User: The surface this antibody Fv covers is a patch of beta strands and neighboring loops on a bacterial VOC domain-containing protein.

Target: MDRAYKPQGYSSVSPYVVANGAQSVIDFLVESFDARQTRRYDMPDGSIMHAEVQIDDTVVMIADGGDGNPAFPIWLHVYVPDVDSSYRRALEAGGLAVDEPKEREGDPDRRGGVKDPAGNTWWIATQVS

Starting design: VH: EVQLVQSGAEVKKPGESLKISCKGSGYTSKLSFVAWVRQMPGKGLEWMGMIYPLASATRYSPSFQGQVTISADKSITTAYLQWSSLKASDTAMYYCARLDVSPGRDEYYWGQGTLVTVSS VL: DIVMTQTPLSSPVTLGQPASISCRSSQSLVDSDGNIRLSWLQQRPGQPPRLLIYKASDRASGVPDRFSGSGAGTDFTLKISRVEAEDVGVYYCMQTLNGEWTFGGGTKVEIK

Modelled complex:
Amino acid sequence: MDRAYKPQGYSSVSPYVVANGAQSVIDFLVESFDARQTRRYDMPDGSIMHAEVQIDDTVVMIADGGDGNPAFPIWLHVYVPDVDSSYRRALEAGGLAVDEPKEREGDPDRRGGVKDPAGNTWWIATQVS
Amino acid sequence: EVQLVQSGAEVKKPGESLKISCKGSGYTSKLSFVAWVRQMPGKGLEWMGMIYPLASATRYSPSFQGQVTISADKSITTAYLQWSSLKASDTAMYYCARLDVSPGRDEYYWGQGTLVTVSS
Amino acid sequence: DIVMTQTPLSSPVTLGQPASISCRSSQSLVDSDGNIRLSWLQQRPGQPPRLLIYKASDRASGVPDRFSGSGAGTDFTLKISRVEAEDVGVYYCMQTLNGEWTFGGGTKVEIK
Repeated sequence: MDRAYKPQGYSSVSPYVVANGAQSVIDFLVESFDARQTRRYDMPDGSIMHAEVQIDDTVVMIADGGDGNPAFPIWLHVYVPDVDSSYRRALEAGGLAVDEPKEREGDPDRRGGVKDPAGNTWWIATQVS
Repeated sequence: EVQLVQSGAEVKKPGESLKISCKGSGYTSKLSFVAWVRQMPGKGLEWMGMIYPLASATRYSPSFQGQVTISADKSITTAYLQWSSLKASDTAMYYCARLDVSPGRDEYYWGQGTLVTVSS
Repeated sequence: DIVMTQTPLSSPVTLGQPASISCRSSQSLVDSDGNIRLSWLQQRPGQPPRLLIYKASDRASGVPDRFSGSGAGTDFTLKISRVEAEDVGVYYCMQTLNGEWTFGGGTKVEIK
């Protein structure tokens, strides 16, 4: 093979978040999960045509909603080293609490959940067993 | 390979209108910009402006603001460059260039050019 | 406005020898993501421009290894390690920071 079928550093399936107020989602992810914006293209009016943020080993793609590309909320799951810290940071970053981090019988994960400023739900977990 | 096919050469007189086209073949991403670039005879490249076809959002170089109109059709496959009244100084080669924004890479494609000659 | 300055204006080169083209910007081309918004284009005689290098150093698809880009901040270089007959043409640097494009004045590479 002279060329890989996908760019290096990208999963074969990547989240694509279309949000009203995509910048607020980017800011939320940077503050909550140590996301790092790696690529960004804006439309002439300043709205986000396409952005990419890296969370650990995963690229999350993000764009503003508009005609032809409607925004709607989705669910995402993120593993972090310390769910209690990330959950607290997410609330401080303007997230809305959905579920406080807790352990459940038979579940290897300590998990909580928050909504980001665009209404996407982020389930946040640390494997504890 | 993606190809940009531009409309054919034009010979016009001062004062006439003109609309030239740039059509993409193959897969056309909705995450793209189309730019127009002028090259006057024996000169370098000049950016005229660009359009994001999905939103019909345009940006013009200050040197070309009000001089031309950049547009795209609703299918987003064809972009246009248009003059309401040509001048002899508009004689040039005009290229379209498309930036396709893809995960992890940017791809630029150039059309073959449209020669516009404006003379009396 | 970002000004792009290319040198030399002309680079006559013996076949098989290296060529080096410089481009300087009036301000840093590093965007908020840390990406360098500097590209190099090749325009062969009678042909449209072709992308060679983006992000200052990344070769575009199908571009031979003899082309390499380097630089950071405001000073950039395109090198051709062994010039071939097909490399004759004009080379442009291009900046795309902040959604506006600016081209350097061009460097003509020719076989002497």

How do the two meet?

Model: I mark heavy-chain residues H: and light-chain residues L:, leave target residues unprefixed, and number each chain sequentially. CDR-L1 and CDR-H3 meet the strand running from Gln37 to Asp42, while CDR-H2 rests against Met43 and Pro44 in the following loop and against Met49. Every structure and outcome here comes from a prediction model, with nothing measured in a lab.

User: The first round is H:Ala57→Leu, in CDR-H2, where the alanine touches Pro44. What happens?

Model: The substitution is predicted to improve binding, and this variant becomes the current lead. Leucine reaches Met43 and Asp45 as well as Pro44. Its longer nonpolar side chain probably covers the loop better, outweighing the loss of H:Leu31's contact with Met49 and H:Phe33's with Tyr41.

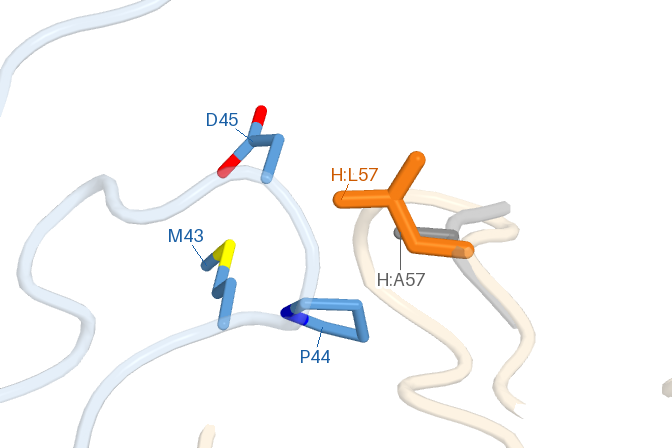
H:Ala57→Leu is shown beside Met43, Pro44 and Asp45, with the old side chain gray, the new one orange and target residues blue. Here and below, any dashes link polar atoms that lie close in one sampled model; the text counts only contacts that most of the models share.

User: What about H:Tyr52→Arg? This CDR-H2 tyrosine lies against Met43, Pro44 and Met49 and hydrogen-bonds to the Asp42 backbone.

Model: The variant is predicted to bind far more weakly. The model cannot place it reliably, so its contacts are unknown. A flexible, charged side chain is plausibly a poor replacement for an aromatic ring among methionines.

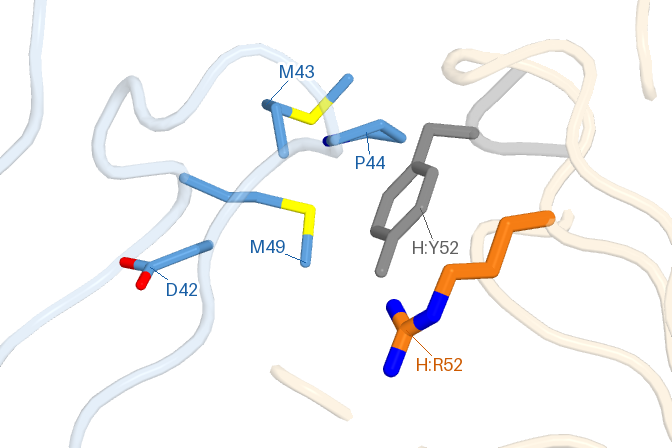
H:Tyr52→Arg is shown with Asp42, Met43, Pro44 and Met49.

User: In CDR-L1, L:Asp33 sits along Gln37 through Arg40 and hydrogen-bonds to the Arg40 backbone. How does L:Asp33→His fare?

Model: It is strongly disfavored by the calculation. No dependable binding arrangement emerges, but a small carboxylate suits an exposed backbone amide, and a bulkier ring may not reproduce that fit.

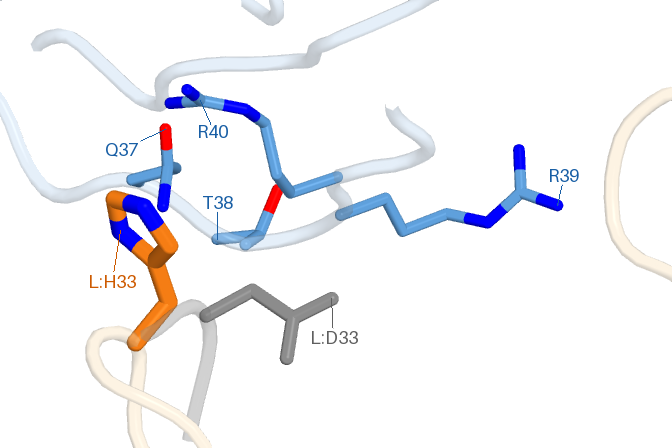
L:Asp33→His is shown in superimposed designs beside Gln37, Thr38, Arg39 and Arg40.

User: And H:Pro103→Tyr, where the CDR-H3 proline touches Tyr10 and Met61?

Model: That is predicted to be very harmful. Tyrosine keeps those neighbors and adds Pro7, and new hydrogen bonds to His50 and Gln37 appear elsewhere. However, H:Ser102 and H:Arg105 lose their backbone hydrogen bonds to Arg39. Proline's rigidity may hold the loop in a shape that suits the target.

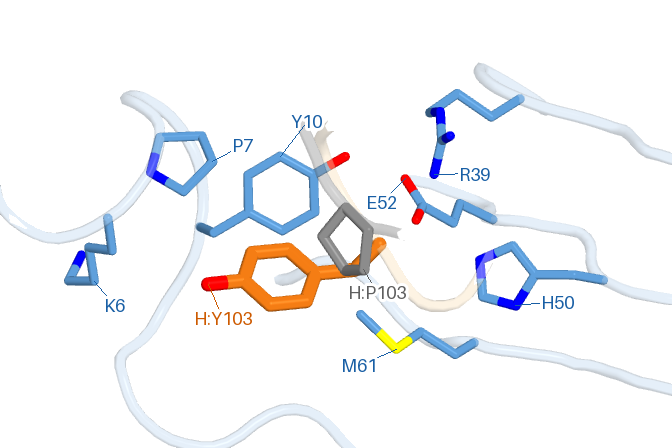
H:Pro103→Tyr is shown among residues including Pro7, Tyr10, Arg39 and Met61.

User: This round combines H:Arg59→Ile + L:Asp33→Tyr. The CDR-H2 arginine touches Pro44 and hydrogen-bonds to its backbone, while the aspartate lies along Gln37 through Arg40. What is the result?

Model: The pair is much less likely to bind, by the model. Isoleucine stays against Pro44 without the hydrogen bond. Tyrosine hydrogen-bonds to Gln23 and Arg40 but gives up Thr38, Arg39 and the Arg40 backbone bond, and H:Leu57 loses Met43 and Asp45. A poorer fit along the strand would agree with the histidine result, though neither substitution is isolated.

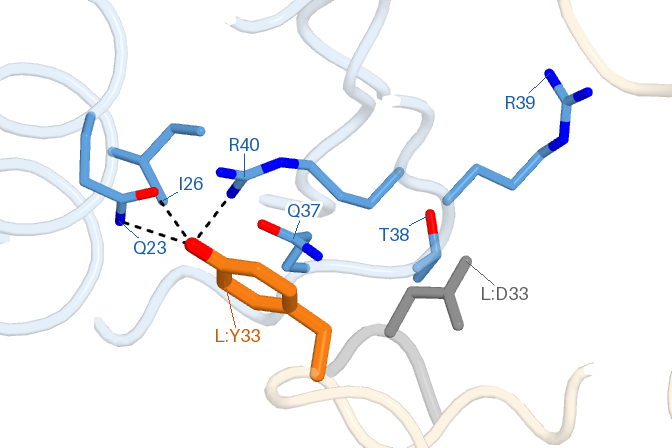
L:Asp33→Tyr is shown with Gln23, Ile26 and Gln37 through Arg40.

User: H:Leu57 covers Met43, Pro44 and Asp45. What does H:Leu57→Trp do?

Model: It is predicted to impair binding severely. Tryptophan touches Met43 and Pro44 but not Asp45, and H:Tyr52 loses Pro44. The position seems to suit an intermediate size, with alanine reaching too little and tryptophan perhaps disturbing its neighbors.

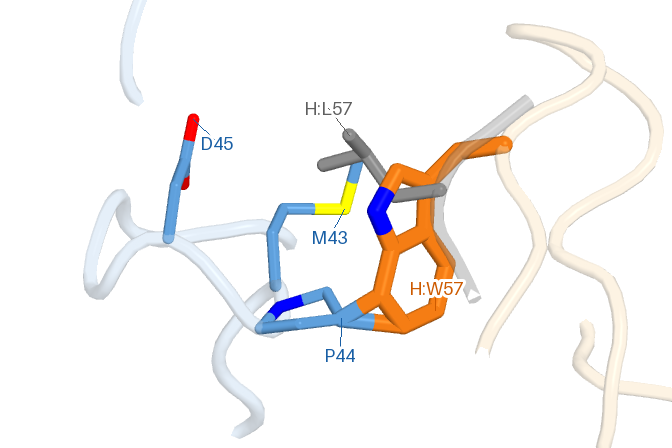
H:Leu57→Trp is shown against Met43, Pro44 and Asp45.

User: In CDR-L1, L:Asp31 only grazes Arg40. How about L:Asp31→His?

Model: This variant is predicted to bind more tightly and becomes the current lead. Histidine settles against Arg40, and H:Leu31 regains Met49. A ring lying against arginine may offer more than an opposite charge that hardly reaches it.

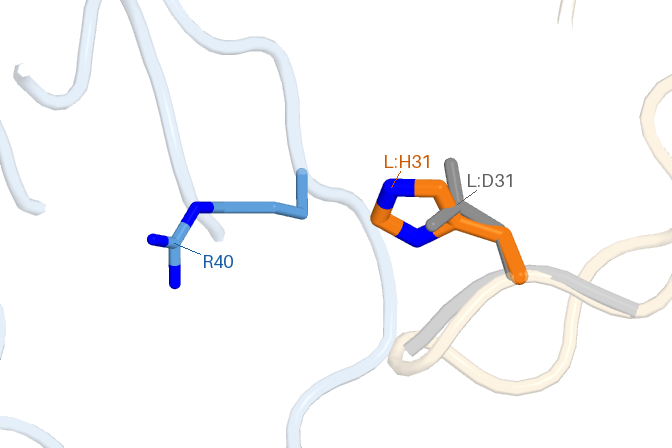
L:Asp31→His is shown next to Arg40.

User: In the current lead, H:Pro103 touches Met61. What comes of H:Pro103→Phe?

Model: The calculation disfavors it. Phenylalanine touches Tyr16 and His50 as well as Met61, so broader contact is not enough. Both aromatic replacements fit the idea that proline's compact shape and restricted backbone matter here.

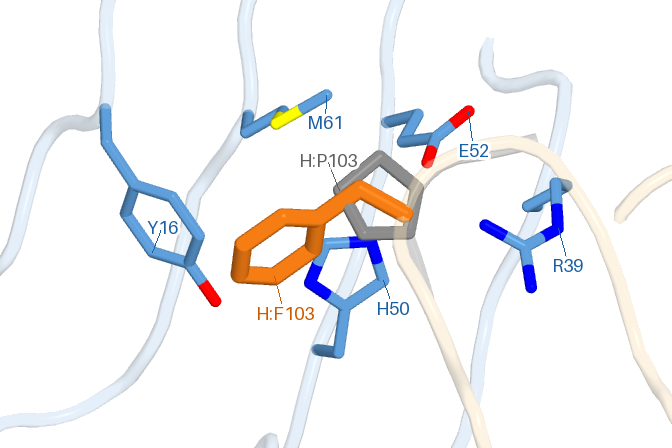
H:Pro103→Phe is shown with Tyr16, Arg39, His50, Glu52 and Met61.

User: Nearby in CDR-H3, H:Val101 nestles among Tyr41, Met49 and His50. What about H:Val101→Tyr?

Model: It is predicted to bind more weakly. Tyrosine keeps those neighbors and its backbone hydrogen-bonds to Arg39, but H:Leu31 loses Met49. The ring may crowd a space that valine already fills.

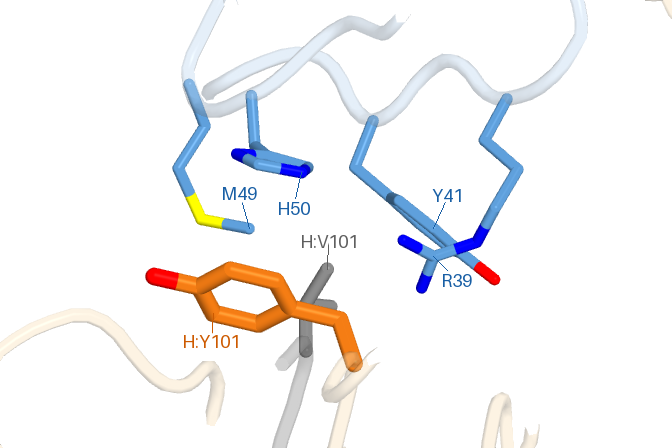
H:Val101→Tyr is shown amid Arg39, Tyr41, Met49 and His50.

User: H:Arg105, also in CDR-H3, touches Pro7 and hydrogen-bonds through its backbone to Arg39. How does H:Arg105→Met compare?

Model: It is predicted to be harmless, with no clear gain, so the current lead stands. The Pro7 contact goes while the backbone bond remains, suggesting that the main chain matters more here than the charge.

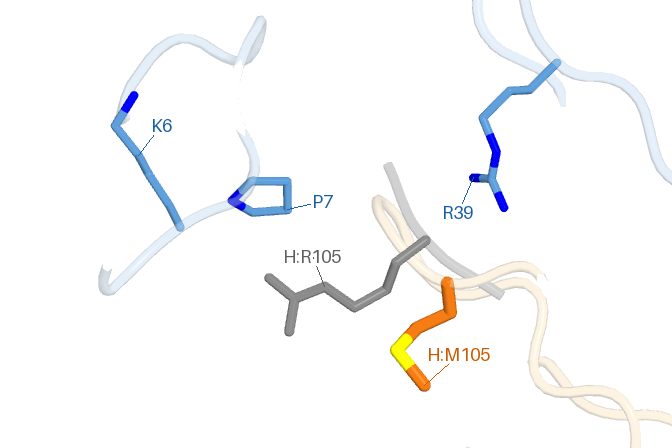
H:Arg105→Met is shown near Lys6, Pro7 and Arg39.

User: And H:Ser102→Gly, in the same loop? The serine's backbone also hydrogen-bonds to Arg39.

Model: Predicted binding is essentially unchanged, and serine stays. Glycine makes the same backbone bond, so the serine side chain apparently contributes little.

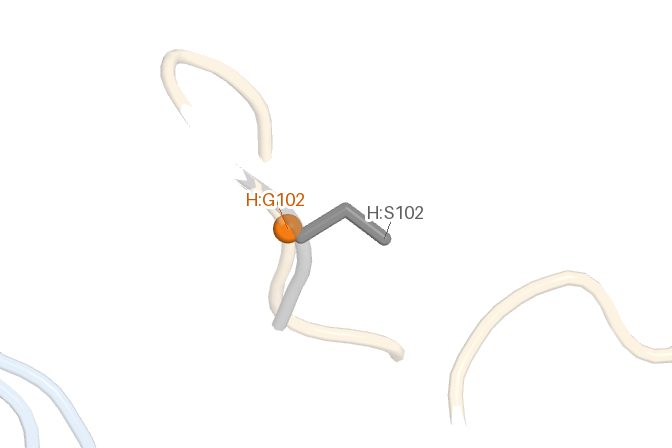
H:Ser102→Gly is shown with no target residue close enough to draw.

User: H:Tyr52 rests on Met43, Pro44 and Met49. What happens with H:Tyr52→Ile?

Model: The substitution is predicted to be harmful. Isoleucine touches the same residues, although H:Leu57 loses Asp45. Together with the arginine result, this suggests that the methionines suit a broad aromatic face, which a branched nonpolar side chain cannot supply.

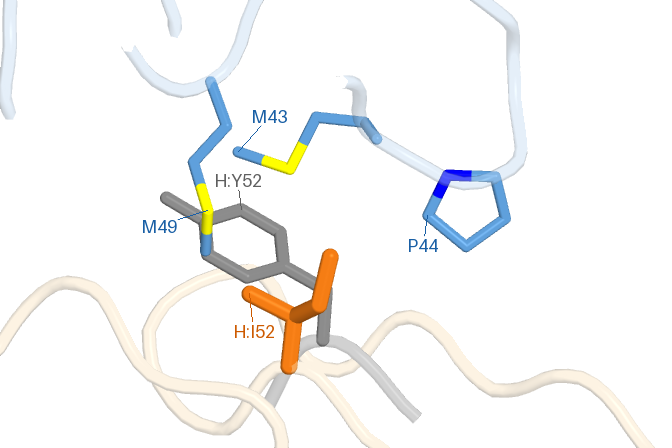
H:Tyr52→Ile is shown beside Met43, Pro44 and Met49.

User: Next comes H:Arg59→Phe + L:Arg37→Thr. H:Arg59 hydrogen-bonds to the Pro44 backbone, while L:Arg37, in CDR-L1, hydrogen-bonds to the Arg40 backbone and touches Tyr41. How does the pair fare?

Model: It is favored by the calculation, and both substitutions enter the current lead. Phenylalanine spreads over Met43, Pro44 and Asp45, while threonine has no lasting contact with the target. H:Met50 now meets Met43, and H:Leu54 meets Gly68, with a hydrogen bond between their backbones. Meanwhile H:Leu31 loses Met49, H:Tyr52 loses Pro44 and H:Leu57 loses Met43. CDR-H2 may be better seated overall, but either substitution could contribute.

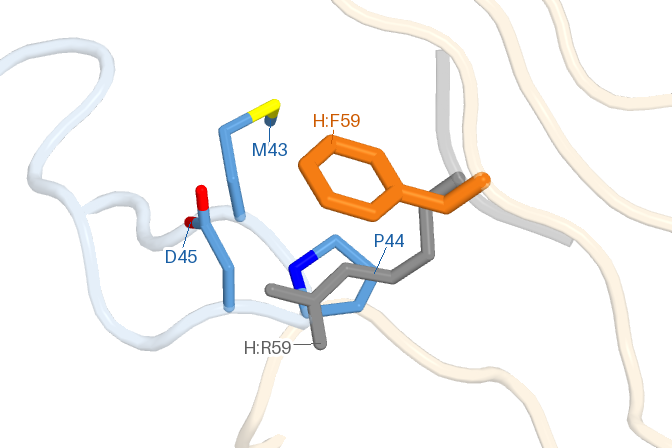
H:Arg59→Phe is shown in superimposed designs beside Met43, Pro44 and Asp45.

User: With H:Met50 of CDR-H2 now touching Met43, what does H:Met50→Tyr do?

Model: By the model, this variant is far less likely to bind. Tyrosine touches Pro44 instead of Met43. Although H:Leu57 regains Met43, H:Leu54 no longer rests against Gly68, nor H:Ser56 against Asp67. The rigid ring may shift CDR-H2 where flexible methionine can adapt.

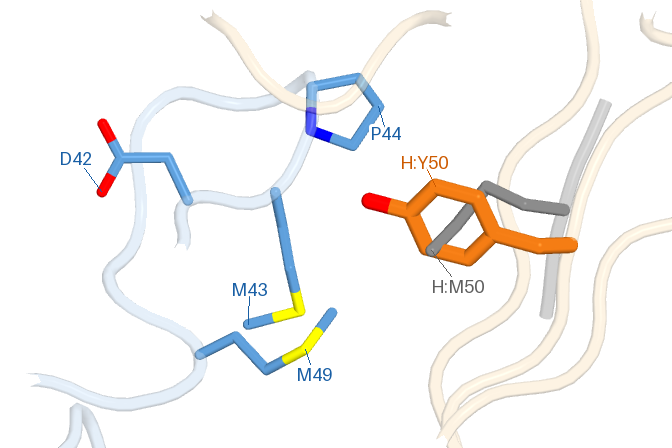
H:Met50→Tyr is shown with Asp42, Met43, Pro44 and Met49.

User: What about H:Val101→Ile + L:Gly99→Lys? The valine contacts Tyr41, Met49 and His50, with a backbone bond to Arg39, and the CDR-L3 glycine just brushes Asp42 and Pro44.

Model: Together they are predicted to impair binding greatly. Isoleucine keeps valine's contacts and lysine only skims Pro44, but H:Met50 loses Met43 and H:Leu54 loses Gly68. The local contacts explain little. Added bulk at either position might alter how the antibody sits.

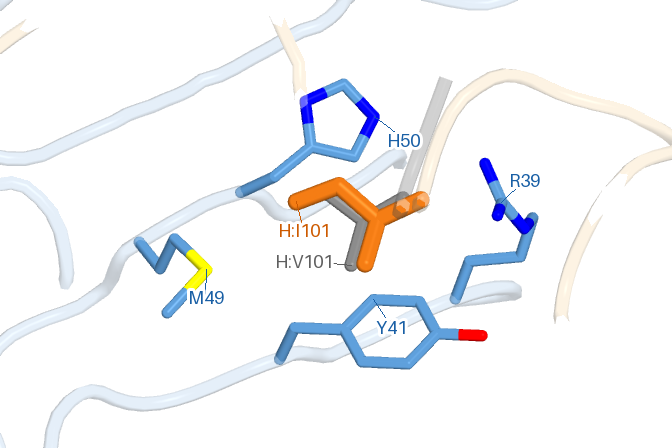
H:Val101→Ile is shown among Arg39, Tyr41, Met49 and His50.

User: In CDR-L1, L:Ser32 hydrogen-bonds to Gln37 through both backbone and side chain. How does L:Ser32→Gly turn out?

Model: The variant is predicted to bind more weakly. Glycine scarcely reaches Gln37, and L:Asp33 loses its packing against Arg39 and Arg40. Removing the hydroxyl and adding flexibility probably loosens this loop's hold on the strand.

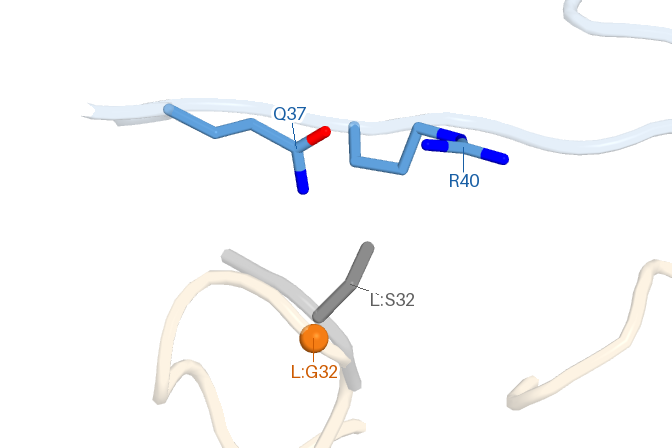
L:Ser32→Gly is shown near Gln37 and Arg40.

User: And H:Leu57→Gln + H:Phe59→Ser? The leucine now only grazes Met43 and Ser47, while the phenylalanine covers Met43, Pro44 and Asp45.

Model: This pair is disfavored by the calculation. Glutamine takes over that stretch and hydrogen-bonds to Asp45, while serine touches only Pro44. H:Leu31 and H:Gly104 gain contacts, but H:Met50 loses Met43 and H:Leu54 loses Gly68. The new polar bonds may not repay the lost nonpolar packing, though the two effects cannot be separated.

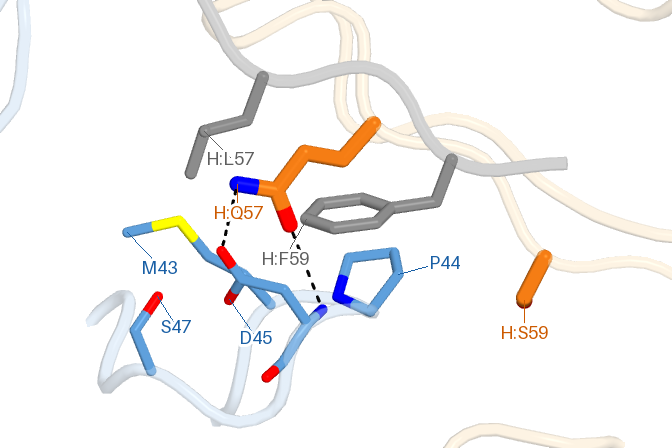
H:Leu57→Gln + H:Phe59→Ser is shown with Met43, Pro44, Asp45 and Ser47.

User: Which design comes out best overall?

Model: It is the one carrying H:Ala57→Leu + H:Arg59→Phe + L:Asp31→His + L:Arg37→Thr. It is predicted to bind far more tightly than the start, and its interface is modelled with confidence.

Final design: VH: EVQLVQSGAEVKKPGESLKISCKGSGYTSKLSFVAWVRQMPGKGLEWMGMIYPLASLTFYSPSFQGQVTISADKSITTAYLQWSSLKASDTAMYYCARLDVSPGRDEYYWGQGTLVTVSS VL: DIVMTQTPLSSPVTLGQPASISCRSSQSLVHSDGNITLSWLQQRPGQPPRLLIYKASDRASGVPDRFSGSGAGTDFTLKISRVEAEDVGVYYCMQTLNGEWTFGGGTKVEIK

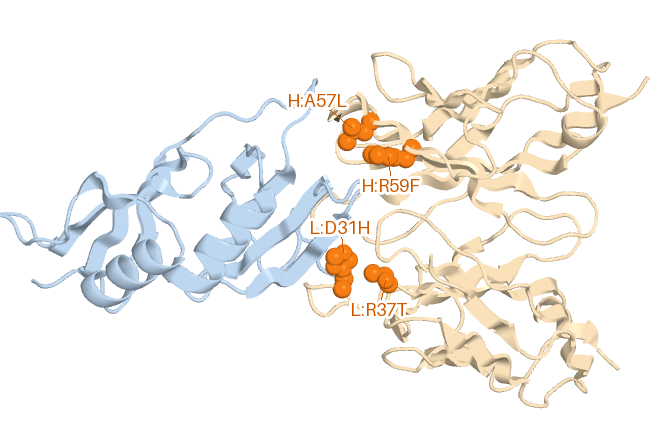
The final complex is shown with the target pale blue, the binder pale orange and side chains that differ from the start as orange spheres.

User: So what does this target want from a binder?

Model: Around Met43, Pro44 and Met49, the predictions favor fitted nonpolar cover: aromatic H:Tyr52, flexible H:Met50 and medium-sized H:Leu57. H:Phe59 provides much of the final loop contact, although its benefit is seen only together with L:Thr37.

Along Gln37 through Asp42, they favor small polar side chains that hydrogen-bond to the strand, as L:Ser32 and L:Asp33 do, plus L:His31, which lies against Arg40 and hydrogen-bonds to Asp42 in the final design. H:Asp106 forms a salt bridge with Arg39, though no round tests it.

In CDR-H3, they favor compact H:Val101 against Tyr41, Met49 and His50, and rigid H:Pro103 against Tyr10 and Met61. H:Ser102 and H:Arg105 bond through their backbones and tolerate the substitutions tried.

The predictions argue against replacing H:Tyr52, removing the L:Ser32 hydroxyl, or putting bulky rings in place of H:Met50, H:Leu57, H:Val101, H:Pro103 or L:Asp33, even where the larger side chain reaches new target residues.